Recognition of an ESAT-6-like protein by a helical minibinder

A long helical surface poses a problem of distributed recognition. Its nonpolar side chains lie among amides and charged groups, so a partner must cover the former without leaving the latter short of water or hydrogen bonds. Here the surface belongs to an ESAT-6-like protein from Actinomycetota, and the partner is an 83-residue minibinder that lays two helices along it. All structures are modeled, so every effect on binding is a prediction rather than a measurement.

Target sequence: MDNGILVVNFAALQQASADIQKALNTLDSQLGQLERDAAPLVSGWTGEAQQAYEQRQARWRAASQDLQAMLRDIKLAVDDSATDYLDTEKKNVGLFQ

Starting binder sequence: DSELIRKLVREIVKEVDDAVEGIRKRVKKLIKENKDDPEKALELIVDFIDEVIRRLKRRVKAKMALIFRLLKEEEDDDDDDDD

Each round applies swaps to the template, the best binder so far. Swapped residues always belong to the binder.

Round 1. V20T+L42Y alters both helices of the starting design, where V20 rests against target Q30 and L42 against target W45 and Y53. The pair is strongly disfavored by the calculation. No reliable bound arrangement emerges, so the new contacts are unknown. Tyrosine may be too bulky or polar beside those aromatic rings, though its effect is not isolated.

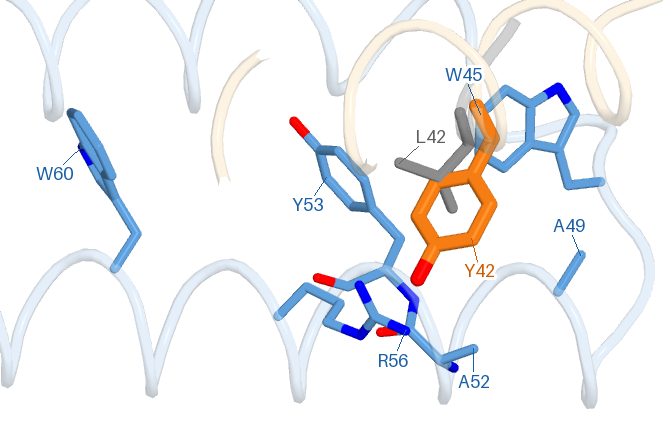
Binder L42Y, with the old side chain gray, the new one orange, and target residues including W45, Y53 and W60 blue. Throughout, dashed lines are the polar contacts of just the one model drawn; some don't hold up in repeat predictions, and the text doesn't count them.

Round 2. I5M+V13L+L71M replaces I5, which grazes target L13 and V78; V13, which meets target D19 and A23; and L71, which covers target A77. The calculation strongly disfavors the set and cannot place the binder with confidence. All the replacements are nonpolar, which suggests a problem of shape.

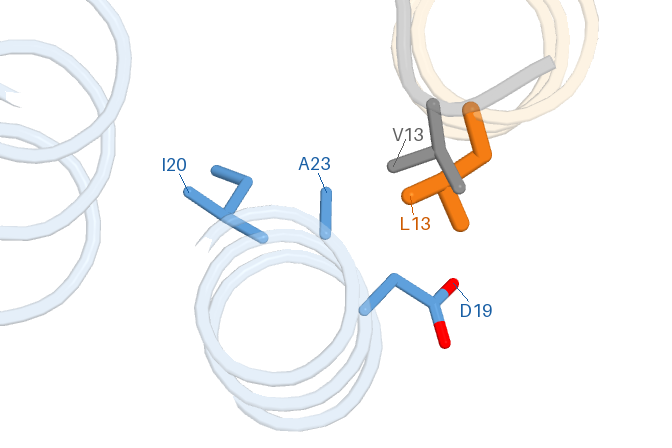
Binder V13L beside target D19, I20 and A23.

Round 3. In R24Q+L42M+E74W, the outgoing arginine touches target Q33, the leucine lies on target W45 and Y53, and the glutamate hydrogen-bonds to target Y85. This variant is disfavored. M42 keeps the aromatic partners, but Q24 only brushes target Q30. W74 spreads over target N9, L13 and Y85, while binder S2 loses target L13. The added packing may not repay the lost interactions.

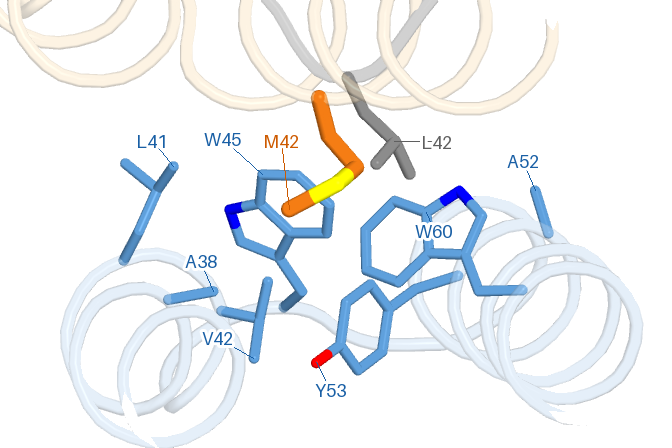
Binder L42M among target residues including W45, A52 and Y53.

Round 4. V13H+M64I+F68D changes the valine against target D19 and A23, the methionine against target M70 and I74, and the phenylalanine across target D73, I74 and A77. It is heavily disfavored, with no dependable model of the complex. One plausible cause is that D68 removes a nonpolar cover and brings negative charge toward target D73.

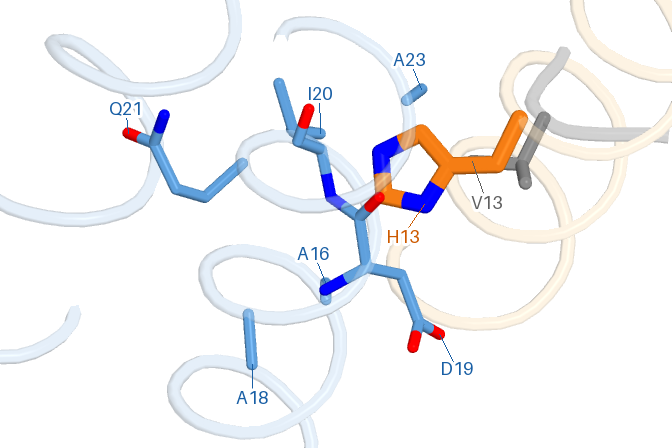
Binder V13H, laid onto the earlier design's pose, near target D19, I20 and A23.

Round 5. V9I+L71P acts on V9, seated on target A16 and I20, and L71, seated on target A77. The calculation disfavors it by a wide margin. I9 retains only target A16, P71 has no lasting partner, and binder S2, I49 and F68 lose target L13, L34 and I74, respectively. Proline lacks the backbone hydrogen that a helix needs and probably distorts the second helix.

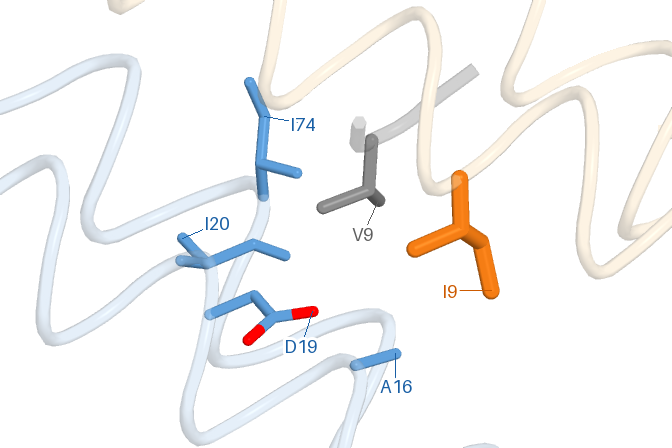
Binder V9I with target A16, D19, I20 and I74.

Round 6. R24K+E39H exchanges the residues that touch target Q33 and A49, respectively. The result is disfavored. H39 still reaches target A49, whereas K24 leaves target Q33 and merely skims Q30. Since lysine preserves the charge, arginine's reach and flat guanidinium group may matter, although the histidine could also contribute.

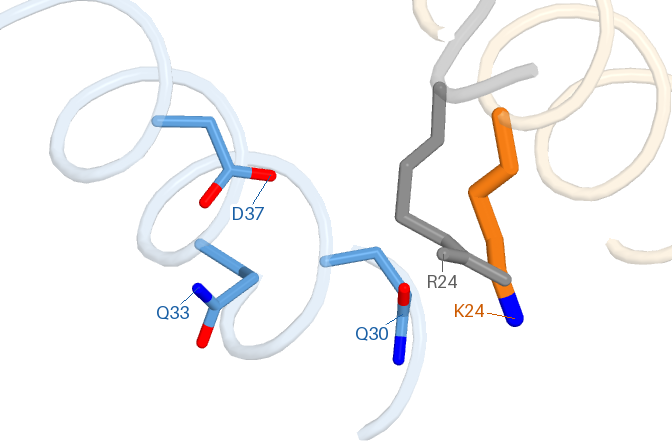
Binder R24K near target Q30, Q33 and D37.

Round 7. R24S+L42Y+K57A replaces R24 at target Q33, L42 at target W45 and Y53, and K57, which lies along target L67 and M70 and forms a salt bridge with D66. The calculation strongly disfavors the combination and leaves its placement uncertain. Removing long basic side chains and crowding the aromatic patch could each be costly.

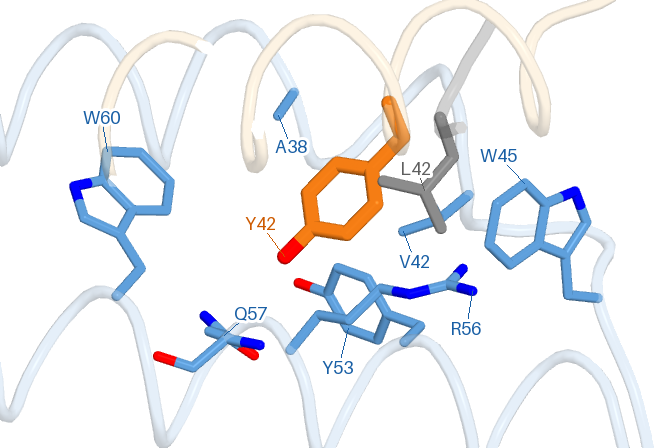
Binder L42Y with target residues including V42, W45, Y53 and W60.

Round 8. V20S+L42K+V46A involves V20 at target Q30, L42 at target W45 and Y53, and V46 at target R56 and W60. These swaps are sharply disfavored, and no trustworthy complex results. Lysine is a reasonable suspect, because burying its charge where leucine sat would require shedding water.

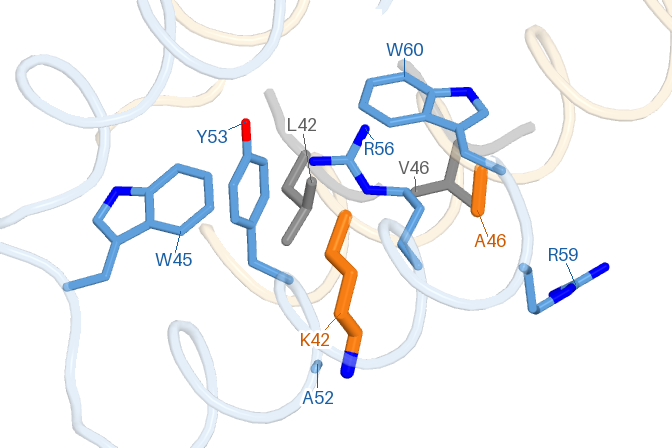
Binder L42K+V46A facing target residues including W45, Y53, R56 and W60.

Round 9. E39R+K61R+D78L changes E39, which touches target A49; K61, which grazes target M70; and D78, which has no regular partner. The calculation favors this set, and it becomes the template. L78 now lies against target D84, Y85 and T88, and R61 settles on target M70. R39 makes no persistent contact, and binder I49 loses target L34. The gain plausibly comes from extending the interface and removing an acid near target D84, but no swap is tested alone.

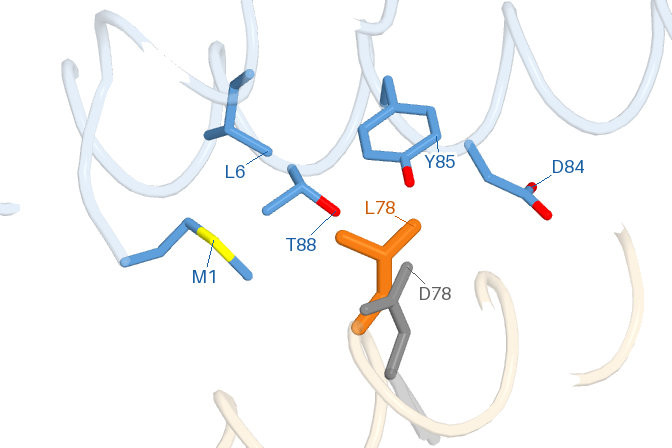
Binder D78L with target M1, L6, D84, Y85 and T88.

Round 10. R6I+I53Q+E75Q replaces R6 on target A12 and Q15, I53 on target A63, and E75 near the like charge of target D84. Relative to the new template, it is strongly disfavored. Q75 hydrogen-bonds to target D84 and Q53 still meets target A63, but I6 keeps only target A12 and binder S2 loses target L13. A looser first helix or a buried amide at 53 may outweigh the relieved repulsion.

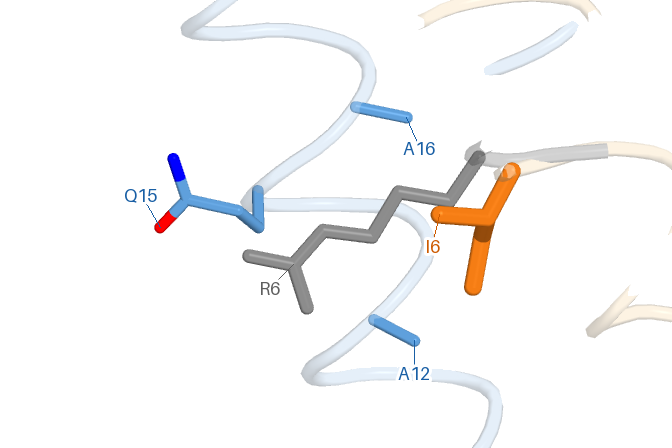
Binder R6I beside target A12, Q15 and A16.

Round 11. K28R+L42H+L56F alters the lysine against target D37, the leucine against target W45, A52 and Y53, and the leucine against target L67. The calculation heavily disfavors the variant and yields no credible docking. A polar ring at 42 or a bulky one at 56 may fit poorly in space that suits leucine.

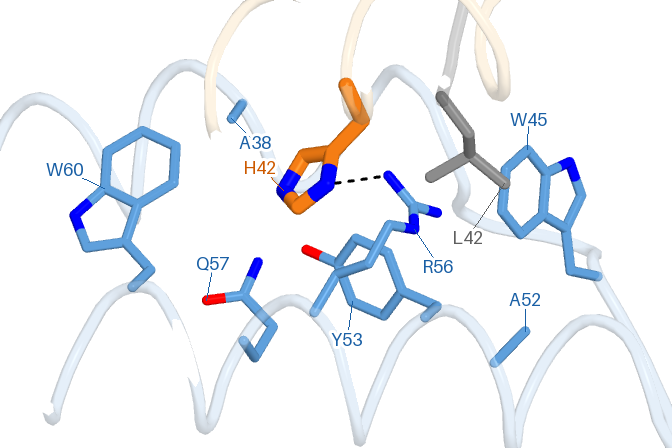
Binder L42H amid target residues including W45, A52 and Y53.

Round 12. L42E+L71M+L78V exchanges leucines that contact target W45, A52 and Y53; target A77 and V78; and target D84, Y85 and T88, respectively. It is strongly disfavored. E42 gains a salt bridge to target R56 but, of its former partners, keeps only W45. M71 preserves its contacts, V78 disengages, and binder E74 loses target Y85. The new ion pair apparently cannot offset packing lost at both ends of the helix.

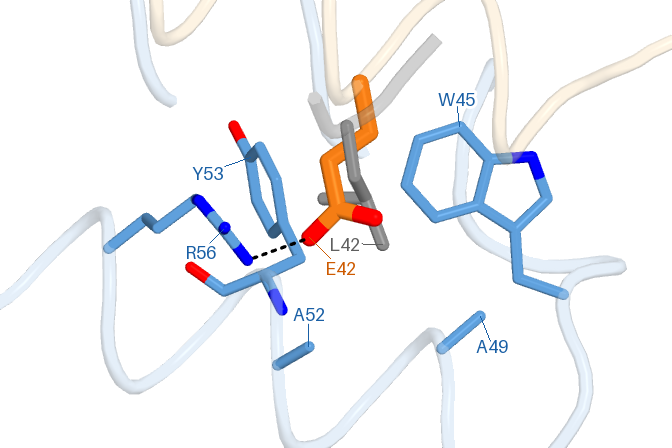
Binder L42E with target W45, A49, A52, Y53 and R56.

Round 13. In I23P+R24L+E74H, the outgoing I23 skims target L34 and E74 hydrogen-bonds to target Y85. R24, in this template, lies on target Q33 and L34, hydrogen-bonds to Q30 and pairs with D37. The calculation disfavors these swaps by a large margin. P23 has no stable contact, L24 touches only target Q30, and H74 meets target Y85 without the hydrogen bond. Lost polar interactions and a proline within the helix probably outweigh some packing gained elsewhere.

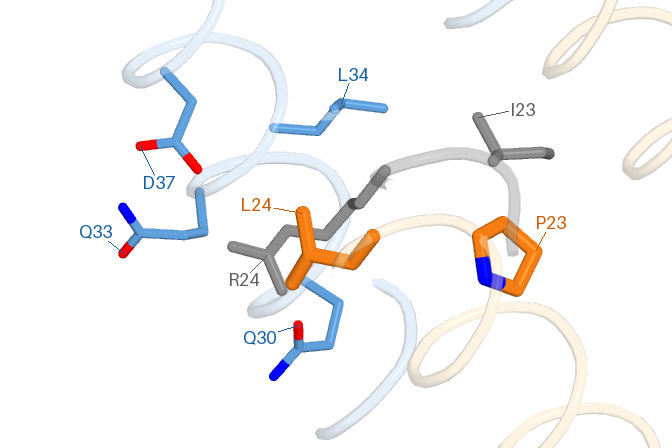
Binder I23P+R24L opposite target Q30, Q33, L34 and D37.

Round 14. A41D+L56I+I67A changes the residues resting on target W45, L67 and I74, respectively. The set is strongly disfavored, and its bound geometry is unresolved. Possible causes include a charge beside the tryptophan, altered branching at 56 and a cavity at binder position 67.

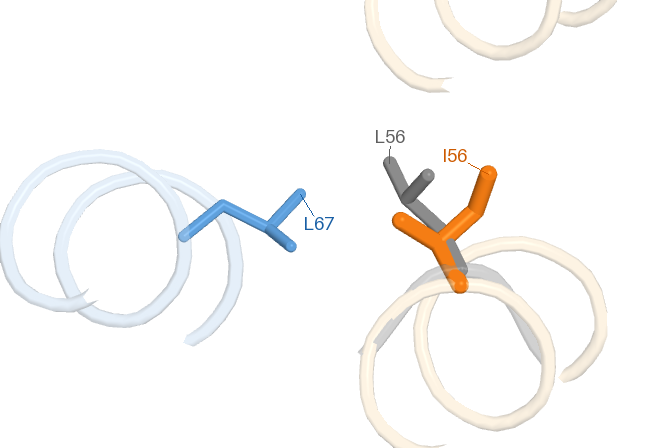
Binder L56I next to target L67.

Round 15. I5V+V46S shortens the isoleucine on target L13 and replaces the valine against target R56. Favored by the calculation, the pair is carried into the template. V5 keeps target L13, S46 adds a hydrogen bond to target R56, and binder L78 picks up target M1. A hydroxyl likely complements arginine better than a methyl does, though the swap at 5 may share the credit.

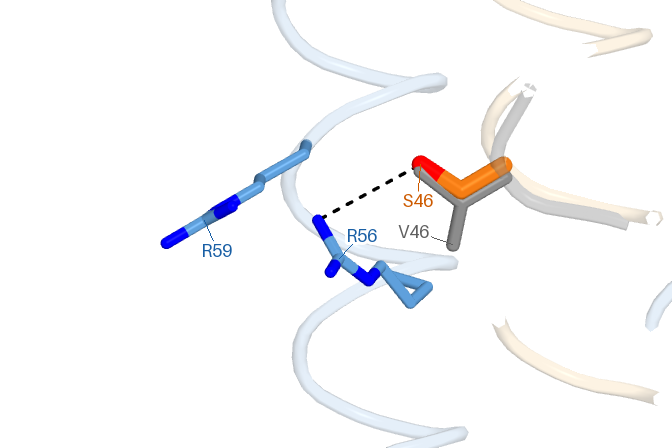
Binder V46S beside target R56 and R59.

Round 16. V20T+I49A+D77E alters V20 at target Q30, I49 at target W60, and the unengaged D77. The calculation favors the variant, making it the template. Binder T20 and A49 keep those partners, and E77 brushes target M1. Binder V16, I53 and K57 gain target L27, W60 and L67, respectively, while V13 loses target A23. The smaller residue at 49 may let the helices settle closer. Threonine is evidently tolerated here, which casts more suspicion on L42Y in round 1.

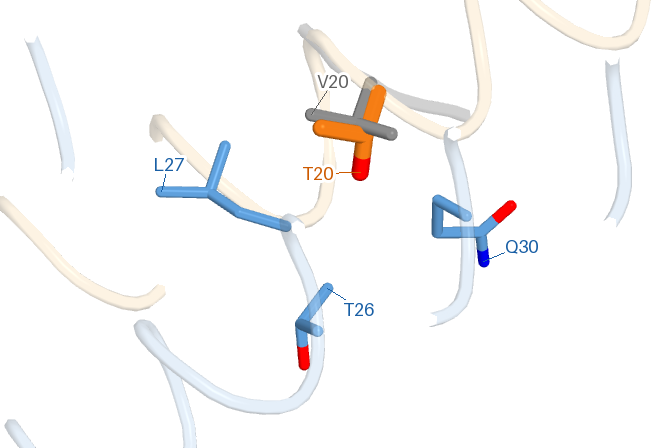
Binder V20T near target T26, L27 and Q30.

Round 17. L42G+I53V+D81E replaces L42 on target W45, A52 and Y53; I53 on target W60 and A63; and D81, which grazes target M1. The outcome is strongly disfavored. V53 keeps its partners and E81 hydrogen-bonds to the backbone of target M1, but G42 hardly reaches target W45. Binder R24 and V27 lose target L34 and W60, and K28 loses its salt bridge to target D37. Glycine probably leaves a hollow and loosens the surrounding structure.

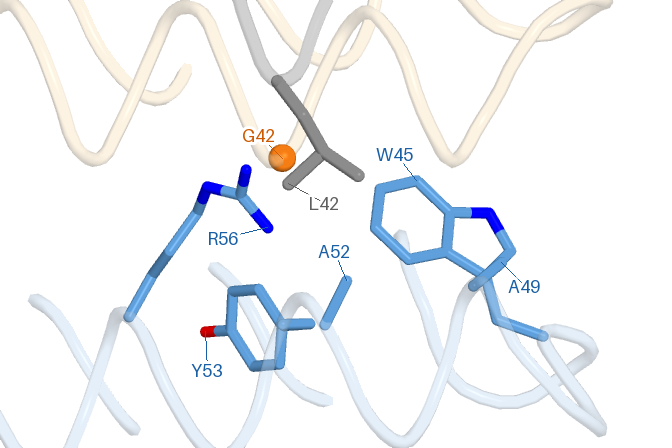
Binder L42G with target W45, A49, A52, Y53 and R56.

Round 18. S2A+E75K changes the serine against target N9 and L13 and the glutamate near target D84. The calculation is essentially indifferent, so the template stands. A2 keeps the same partners, and K75 turns a repulsion into a salt bridge with target D84. The contacts do not explain why this brings no clear gain.

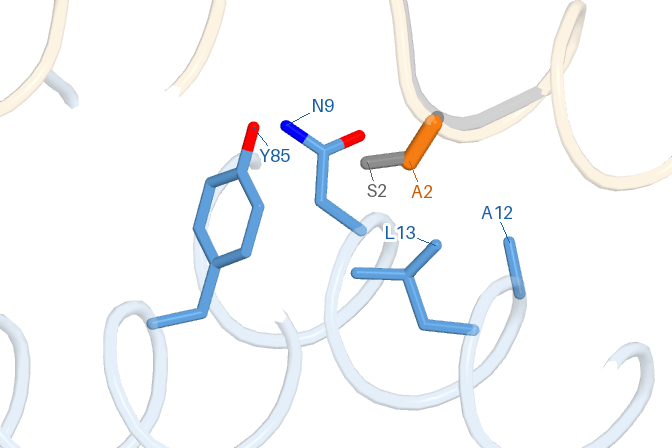
Binder S2A with target N9, A12, L13 and Y85.

The best design is the template from round 16, which carries I5V+V20T+E39R+V46S+I49A+K61R+D77E+D78L. The calculation strongly favors it over the start and models its interface with confidence.

Final binder sequence: DSELVRKLVREIVKEVDDATEGIRKRVKKLIKENKDDPRKALELISDFADEVIRRLKRRVRAKMALIFRLLKEEEDELDDDDD

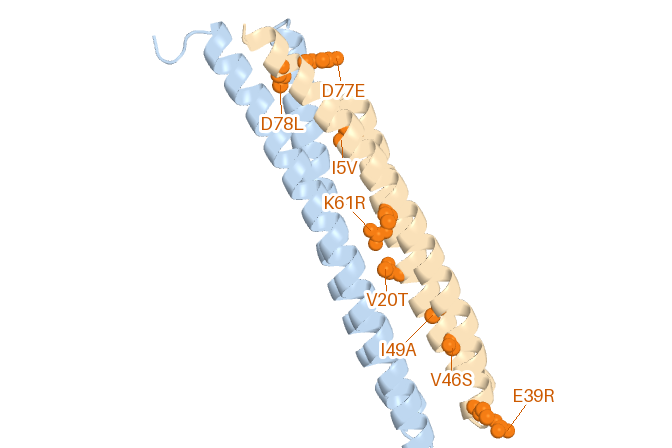
The final complex, with the target pale blue, the binder pale orange, and side chains that differ from the start as orange spheres.

The predictions favor a binder with a long, closely fitted nonpolar face. Its best-supported feature is leucine at 42, against target W45, A52 and Y53: every variant replacing it is disfavored, although each also carries other swaps. Binder V27 and I31 join this aromatic patch, and binder I45, A49 and I53 meet target W60. Binder L56, V60, M64, I67, F68 and L71 follow the target from L67 to V78, while valines at 5, 9, 13 and 16 line the binder's first helix. Leucine at binder position 78 extends the face to target Y85 and T88.

Along the edges, the models prefer matched polar groups: binder R24 and K28 at target D37, K57 at target D66, S46 and D50 at target R56, and E74 at target Y85. Smaller side chains at binder positions 5, 46 and 49 appear in favored combinations. The predictions argue against proline within either helix, charge or glycine in place of packed nonpolar residues, and new hydrogen bonds or salt bridges gained at the expense of that packing.